The target is an SHSP domain-containing protein from Pseudomonadota.

Target sequence: MHSKDLSRFMWSEALSLLDRADRLHRQFFRPAAMRAPTWEPPVDVVESANRLYVTVALPGVEPETISLSRDEEAMTICAHRAFPVGAASGARIRALEIPHGRFERRIPLPAHAFSLVEQRLHNGCLTLIFSRKEST

Starting nanobody, numbered sequentially along the chain: QVQLVESGGGLVQAGGSLRLSCAASGSINLLYDNGWYRQAPGKQRELVAAITFDGDTNYADSVKGRFTISRDNAKNTVYLQMNSLKPGDTAVYYCNLEYRWNGKRYDYWGQGTQVTVSS

The predicted pose of the binder on its target:
């Protein structure tokens, strides 16, 4: 096997690995278009009766790094996951698929329409529960 | 831990105005509500004004139309604009920050700032 053929094989393997990693991230997390290294966590939004349930996937995020803010039109969730600390001096990374660094997600949620009922972090998910404000 | 520091209290003539400020510091990472309470000597602490993170306000009947609560989320600061002050408004004013987390309710209070309205 010529050295040129080995180089092409190695590039092919590298591109395959990058493609697999990219597909995994697209299933759950997307890079924020305007910010590197920032990720958009996946969100479920479910409405039942007069309640709105917002669930944000924040795996491995410490509660102290979660920051919630709200303007008139939307709510913004920010969080941070540190690089995996199991990496002592001399550690080798075998796989690194769970996003780390900064997370940010903006969710349309008019402030005049919804009141916050509950905020919790459980099993790596931030849950926000809102009640629809009554029109008068 | 959240720490609240009130400022802006003092002595003022009846009919005058004061603006109270309450700055929150520490790890404030959740959606929270603010309130201003007051306690006159020999009386129970009473709600004066409240504002939710969503911007909804509520006022005691005795201050409606004269007091305005507002907040600056970027500075984590809540304000109470007090106009047309009356001697009956004399009290220690306390800032409150409240939120729910994992099914529990958390309350934080400032040390209070004295407001005295002379006739």

Every structure and effect on binding described here comes from computation, not from experiment.

Q: With the starting nanobody as the template, the best design so far, are N29F and L30D in CDR1 plus N102E in CDR3 favourable or unfavourable for binding?

A: Unfavourable, the prediction says, so the template stays. The substitutions add an aromatic ring and two negative charges. Neither nanobody can be placed reliably on the target, so contacts cannot explain the decline, and no single substitution can be blamed.

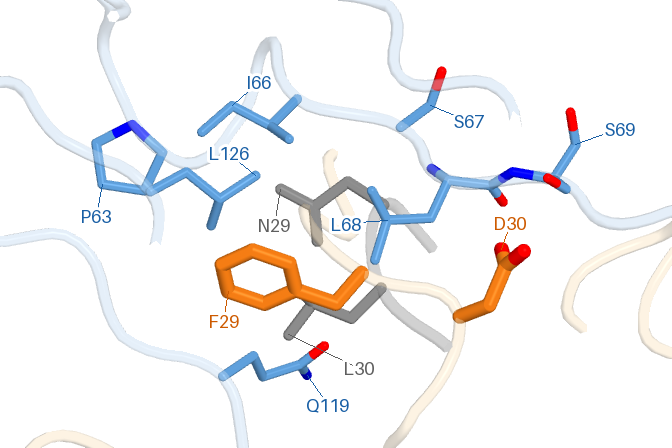
N29F and L30D are shown with old side chains in gray, new ones in orange and target residues, including I66, L68 and Q119, in blue. Only one of the repeated predictions is pictured each time, with dashes for its possible hydrogen bonds; the text counts only contacts that most of the models share.

Q: Compared with the template, does R100H in CDR3 improve binding?

A: No, predicted binding declines, and R100 is kept. Histidine is shorter than arginine and mostly uncharged, but without a dependable binding mode it is unclear whether reach or charge matters.

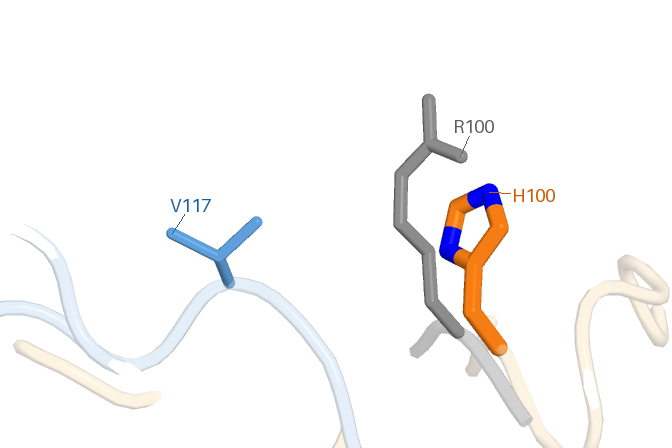
R100H is shown with target V117.

Q: If we swap in L30W in CDR1, does the binder hold the target any differently?

A: Not really; the modelled hold is about the same, and the template stays. The larger, aromatic side chain leaves the docking as uncertain as before.

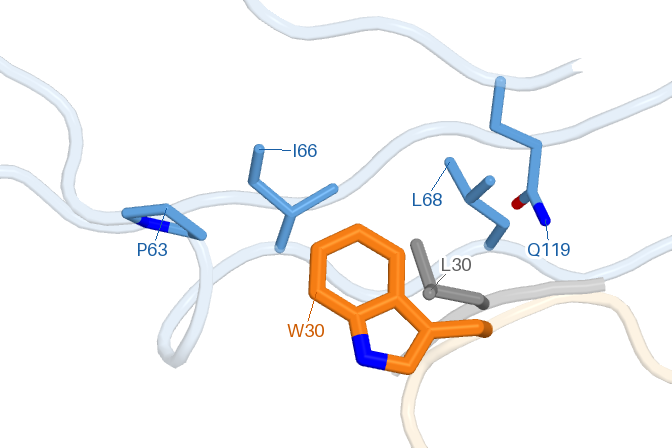
L30W is shown with target P63, I66, L68 and Q119.

Q: Is L30M any cause for concern?

A: No, it is predicted to leave binding much as it is, and it is not adopted. Methionine is a flexible, nonpolar stand-in for leucine, and the complex remains poorly defined.

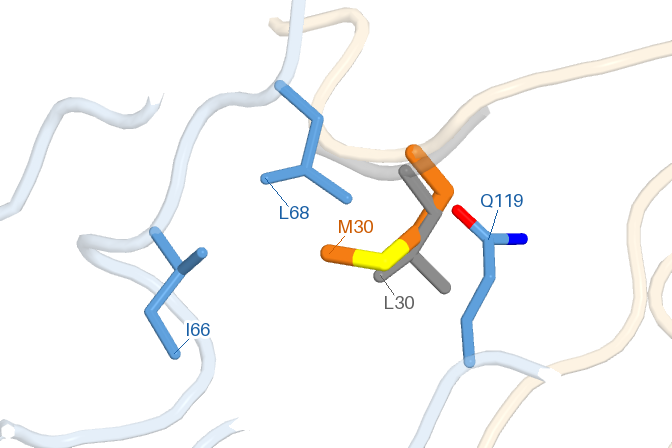
L30M is shown with target I66, L68 and Q119.

Q: Is the combination of L31F in CDR1, D56K in CDR2 and G103K in CDR3 favourable or unfavourable?

A: It is computed to be unfavourable and is dropped. It enlarges a nonpolar side chain, reverses a charge and replaces a flexible glycine with lysine. There are no trustworthy contacts to separate these effects.

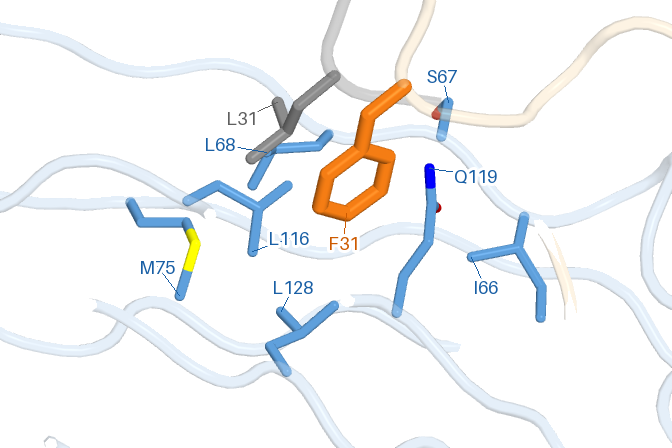
L31F is shown with target L68, M75, L116 and Q119.

Q: Does the L30E design improve on the template?

A: No, binding is expected to decline, so L30 stays. The docking is again unsettled. Since tryptophan and methionine are tolerated, this CDR1 position may prefer a nonpolar side chain to an acidic one.

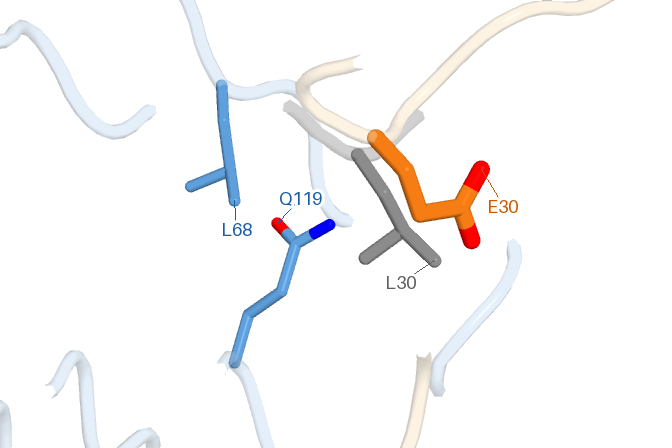
L30E is shown with target L68 and Q119.

Q: Does L31P in CDR1 change the binder's grip?

A: Not appreciably, by the prediction, and L31 is retained. Unlike the template, this design does settle into a defined position. Its P31 rests against target L68, L116 and Q119, and its backbone hydrogen-bonds to that glutamine. The nonpolar ring plausibly suits the leucines, though these contacts bring no clear gain.

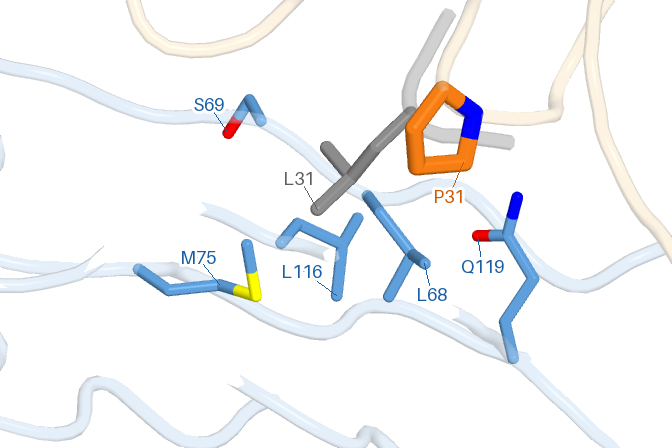
L31P is shown with target L68, L116 and Q119.

Q: Is there reason to worry about L30G in CDR1 together with F53L and D54H in CDR2?

A: Yes, binding is predicted to worsen, and the template stands. Two nonpolar side chains shrink or vanish and a negative charge goes, but the complex is too uncertain to show which change matters.

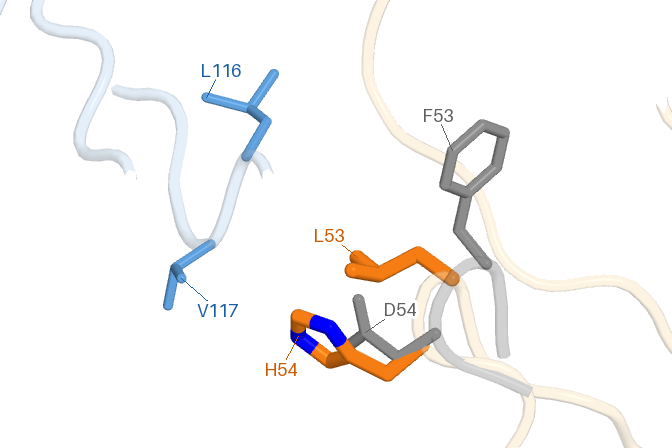
D54H and F53L are shown with target L116 and V117, with the old binder laid onto the new pose.

Q: Is D54Y in CDR2 favourable or unfavourable?

A: Unfavourable in the model, so D54 stays. Losing the charge or adding a bulky ring could be responsible, and no reliable contacts decide between them.

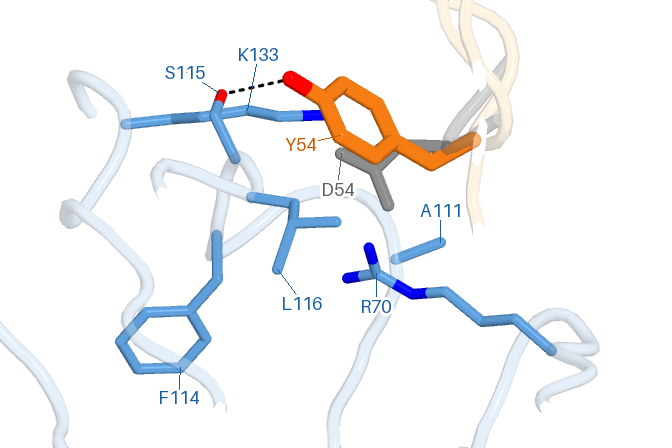
D54Y is shown with target R70, A111, L116 and K133.

Q: Compared with the template, do I28L in CDR1, F53D in CDR2 and N102H in CDR3 improve binding?

A: Yes, predicted binding improves greatly, and this design becomes the template. An uncertain docking gives way to a defined interface. Binder D53 lies against target R70 and forms a salt bridge with it, which phenylalanine cannot do.

Binder H102 sits along a target strand. Its backbone hydrogen-bonds to target E118 and to the backbone of Q119, while it also leans on R120 and hydrogen-bonds to the backbone of L121. Binder L28 makes no lasting contact with the target. The CDR2 and CDR3 substitutions both offer plausible explanations, but this design alone cannot divide the credit.

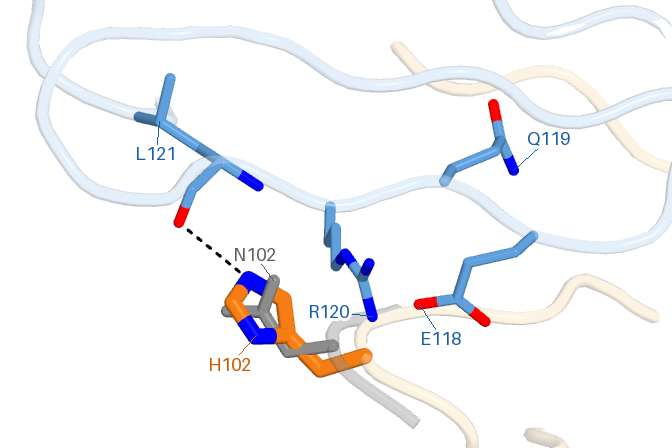
N102H is shown with target E118, Q119, R120 and L121.

Q: If we swap in H102R in CDR3, does the binder hold on any differently?

A: Yes, its modelled hold weakens, so H102 stays. Arginine keeps the backbone pairing with target Q119 and the contact with R120, but loses the hydrogen bonds to E118 and L121. Elsewhere, binder R100 gains a hydrogen bond to the backbone of target V117, while binder L31 and D54 lose their packing against target R70 and H112, respectively. Histidine's compact ring probably fits this strand better, and a positive charge beside target R120 may add to the cost.

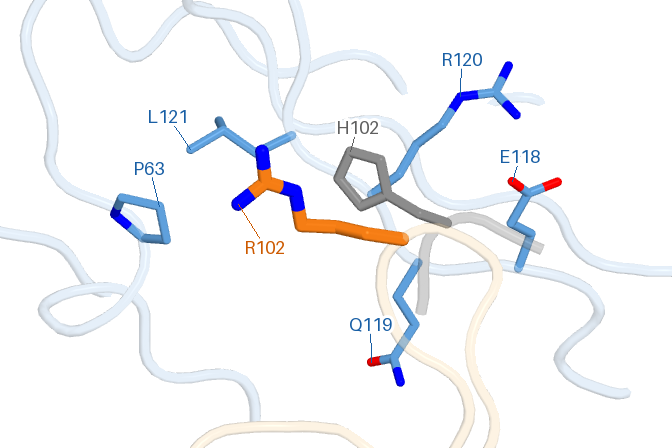
H102R is shown with target E118, Q119, R120 and L121.

Q: Should D53F in CDR2 give us pause?

A: Yes, binding is predicted to worsen sharply, and D53 is kept. Restoring phenylalanine removes the charge that pairs with target R70, and the nanobody no longer docks convincingly. Because binder L28 and H102 are still present, this reversal isolates D53 as important to the template's advantage, most likely through its salt bridge.

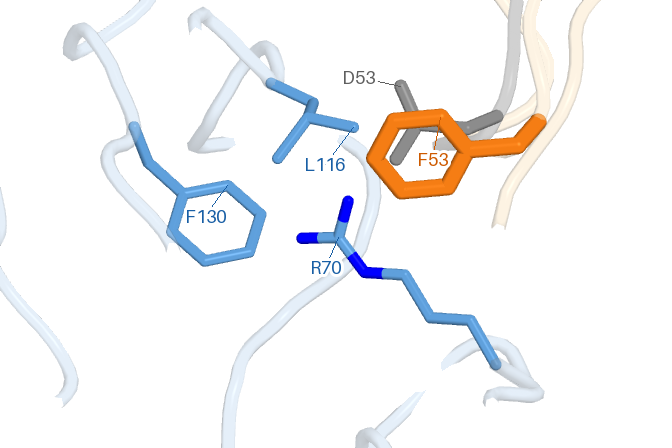
D53F is shown with target R70, L116 and F130.

Q: Is H102Y in CDR3 favourable or unfavourable?

A: The prediction is unfavourable, and the template is unchanged. Tyrosine still lies against target R120 but lacks histidine's hydrogen bonds to E118, Q119 and L121. Together with the arginine result, this suggests that touching target R120 is not enough, and that a longer side chain disturbs bonding along the strand.

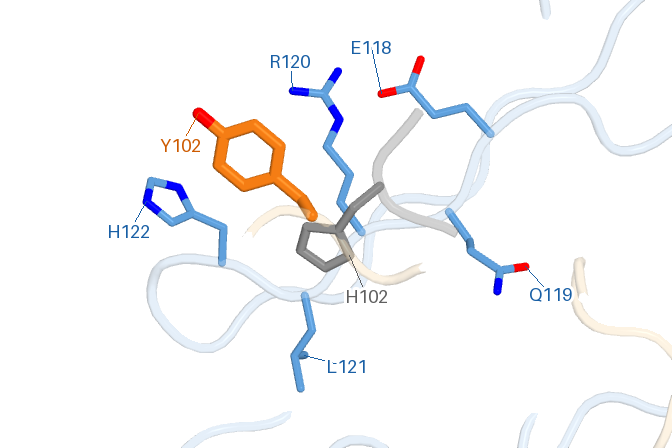
H102Y is shown with target E118, Q119, R120 and L121.

Q: Does a design with L31W in CDR1 plus R100K and G103K in CDR3 improve on the template?

A: No, computed binding declines steeply, and all three are discarded. In the template, binder L31 nestles among target L68, S69, R70, L116, Q119 and F130. The backbones of binder L31 and R100 hydrogen-bond to target Q119, and that of binder G103 to target E118. The new design has no dependable placement. Tryptophan may overfill the largely nonpolar patch, or losing glycine may strain the loop, but neither is tested alone.

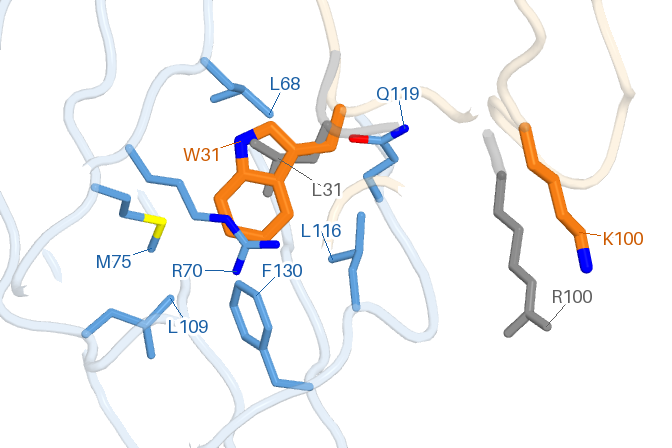
L31W and R100K are shown with target L68, R70, L116, Q119 and F130.

Q: With D56L in CDR2, is the hold on the target any different?

A: Not really; it is predicted to be about the same, so D56 remains. Aspartate forms a salt bridge with target K133, and both touches and hydrogen-bonds to target H112. Leucine gives up the salt bridge but stays against that histidine, bonding to it through the binder's backbone.

Nearby, binder D54 gains packing and a salt bridge with target R70 while losing its backbone pairing with H112, and binder N73 loses a hydrogen bond to the backbone of target R70. The gains and losses may roughly cancel.

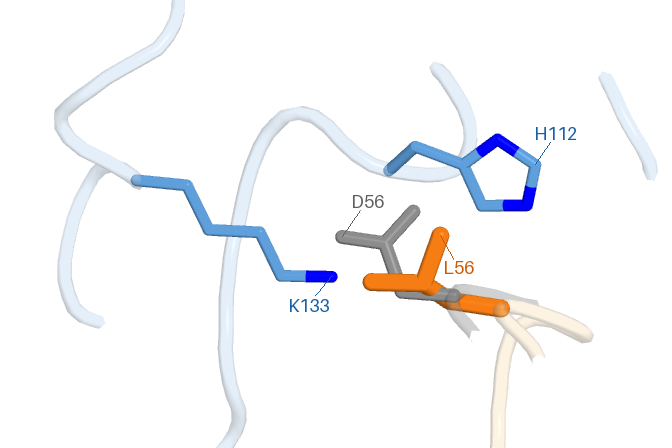
D56L is shown with target H112 and K133.

Q: Is T52E in CDR2 any cause for concern?

A: No, it is expected to enhance binding, and this design becomes the template. Threonine only grazes target K133, whereas the longer, negatively charged glutamate forms a salt bridge with it, the likely source of the gain.

Binder D54 also adjusts. It now lies against target R70 and A111, and trades its packing and backbone pairing with H112 for a side-chain hydrogen bond to that residue's backbone. Binder N73 loses its hydrogen bond to the backbone of target R70.

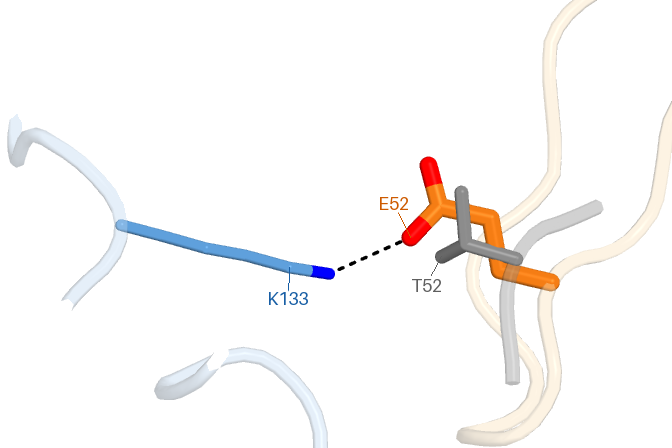
T52E is shown with target K133.

The best design overall carries I28L, T52E, F53D and N102H. It is predicted to bind far better than the starting nanobody, with moderate confidence in the modelled interface.

Final sequence: QVQLVESGGGLVQAGGSLRLSCAASGSLNLLYDNGWYRQAPGKQRELVAAIEDDGDTNYADSVKGRFTISRDNAKNTVYLQMNSLKPGDTAVYYCNLEYRWHGKRYDYWGQGTQVTVSS

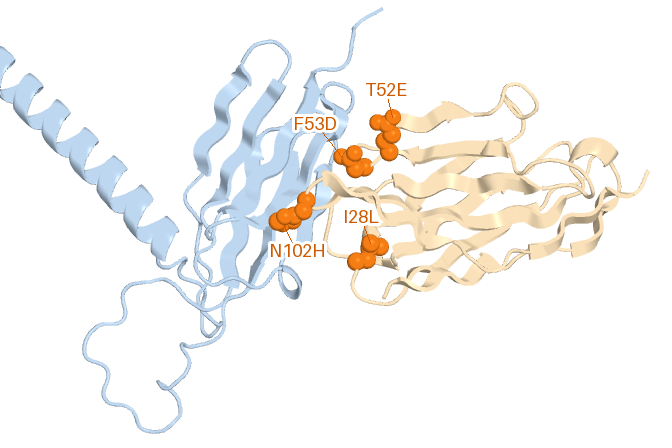
The whole final complex is shown with the target in pale blue, the binder in pale orange and the side chains that differ from the start as orange spheres.

Against this target, the predictions favour an acidic CDR2 facing the basic residues. Binder D53 pairs with target R70, and binder E52, D54 and D56 with target K133. The case for a negative charge is clearest at positions 52 and 53, while position 56 tolerates leucine.

In CDR1, they favour a modest nonpolar side chain at position 31 against target L68, L116 and F130, with binder N29 bonding to the backbone of target E64 and L68. In CDR3, they favour histidine at 102, with binder W101 lying along target Q119 to L121 and the backbone of binder R100, H102 and G103 bonding to the same strand.

On the binder, the predictions argue against glutamate at 30, phenylalanine at 53, tyrosine at 54, histidine at 100, and arginine or tyrosine at 102. Aromatic residues at 31 and lysine at 103 also warrant caution, though they appear only in combined substitutions.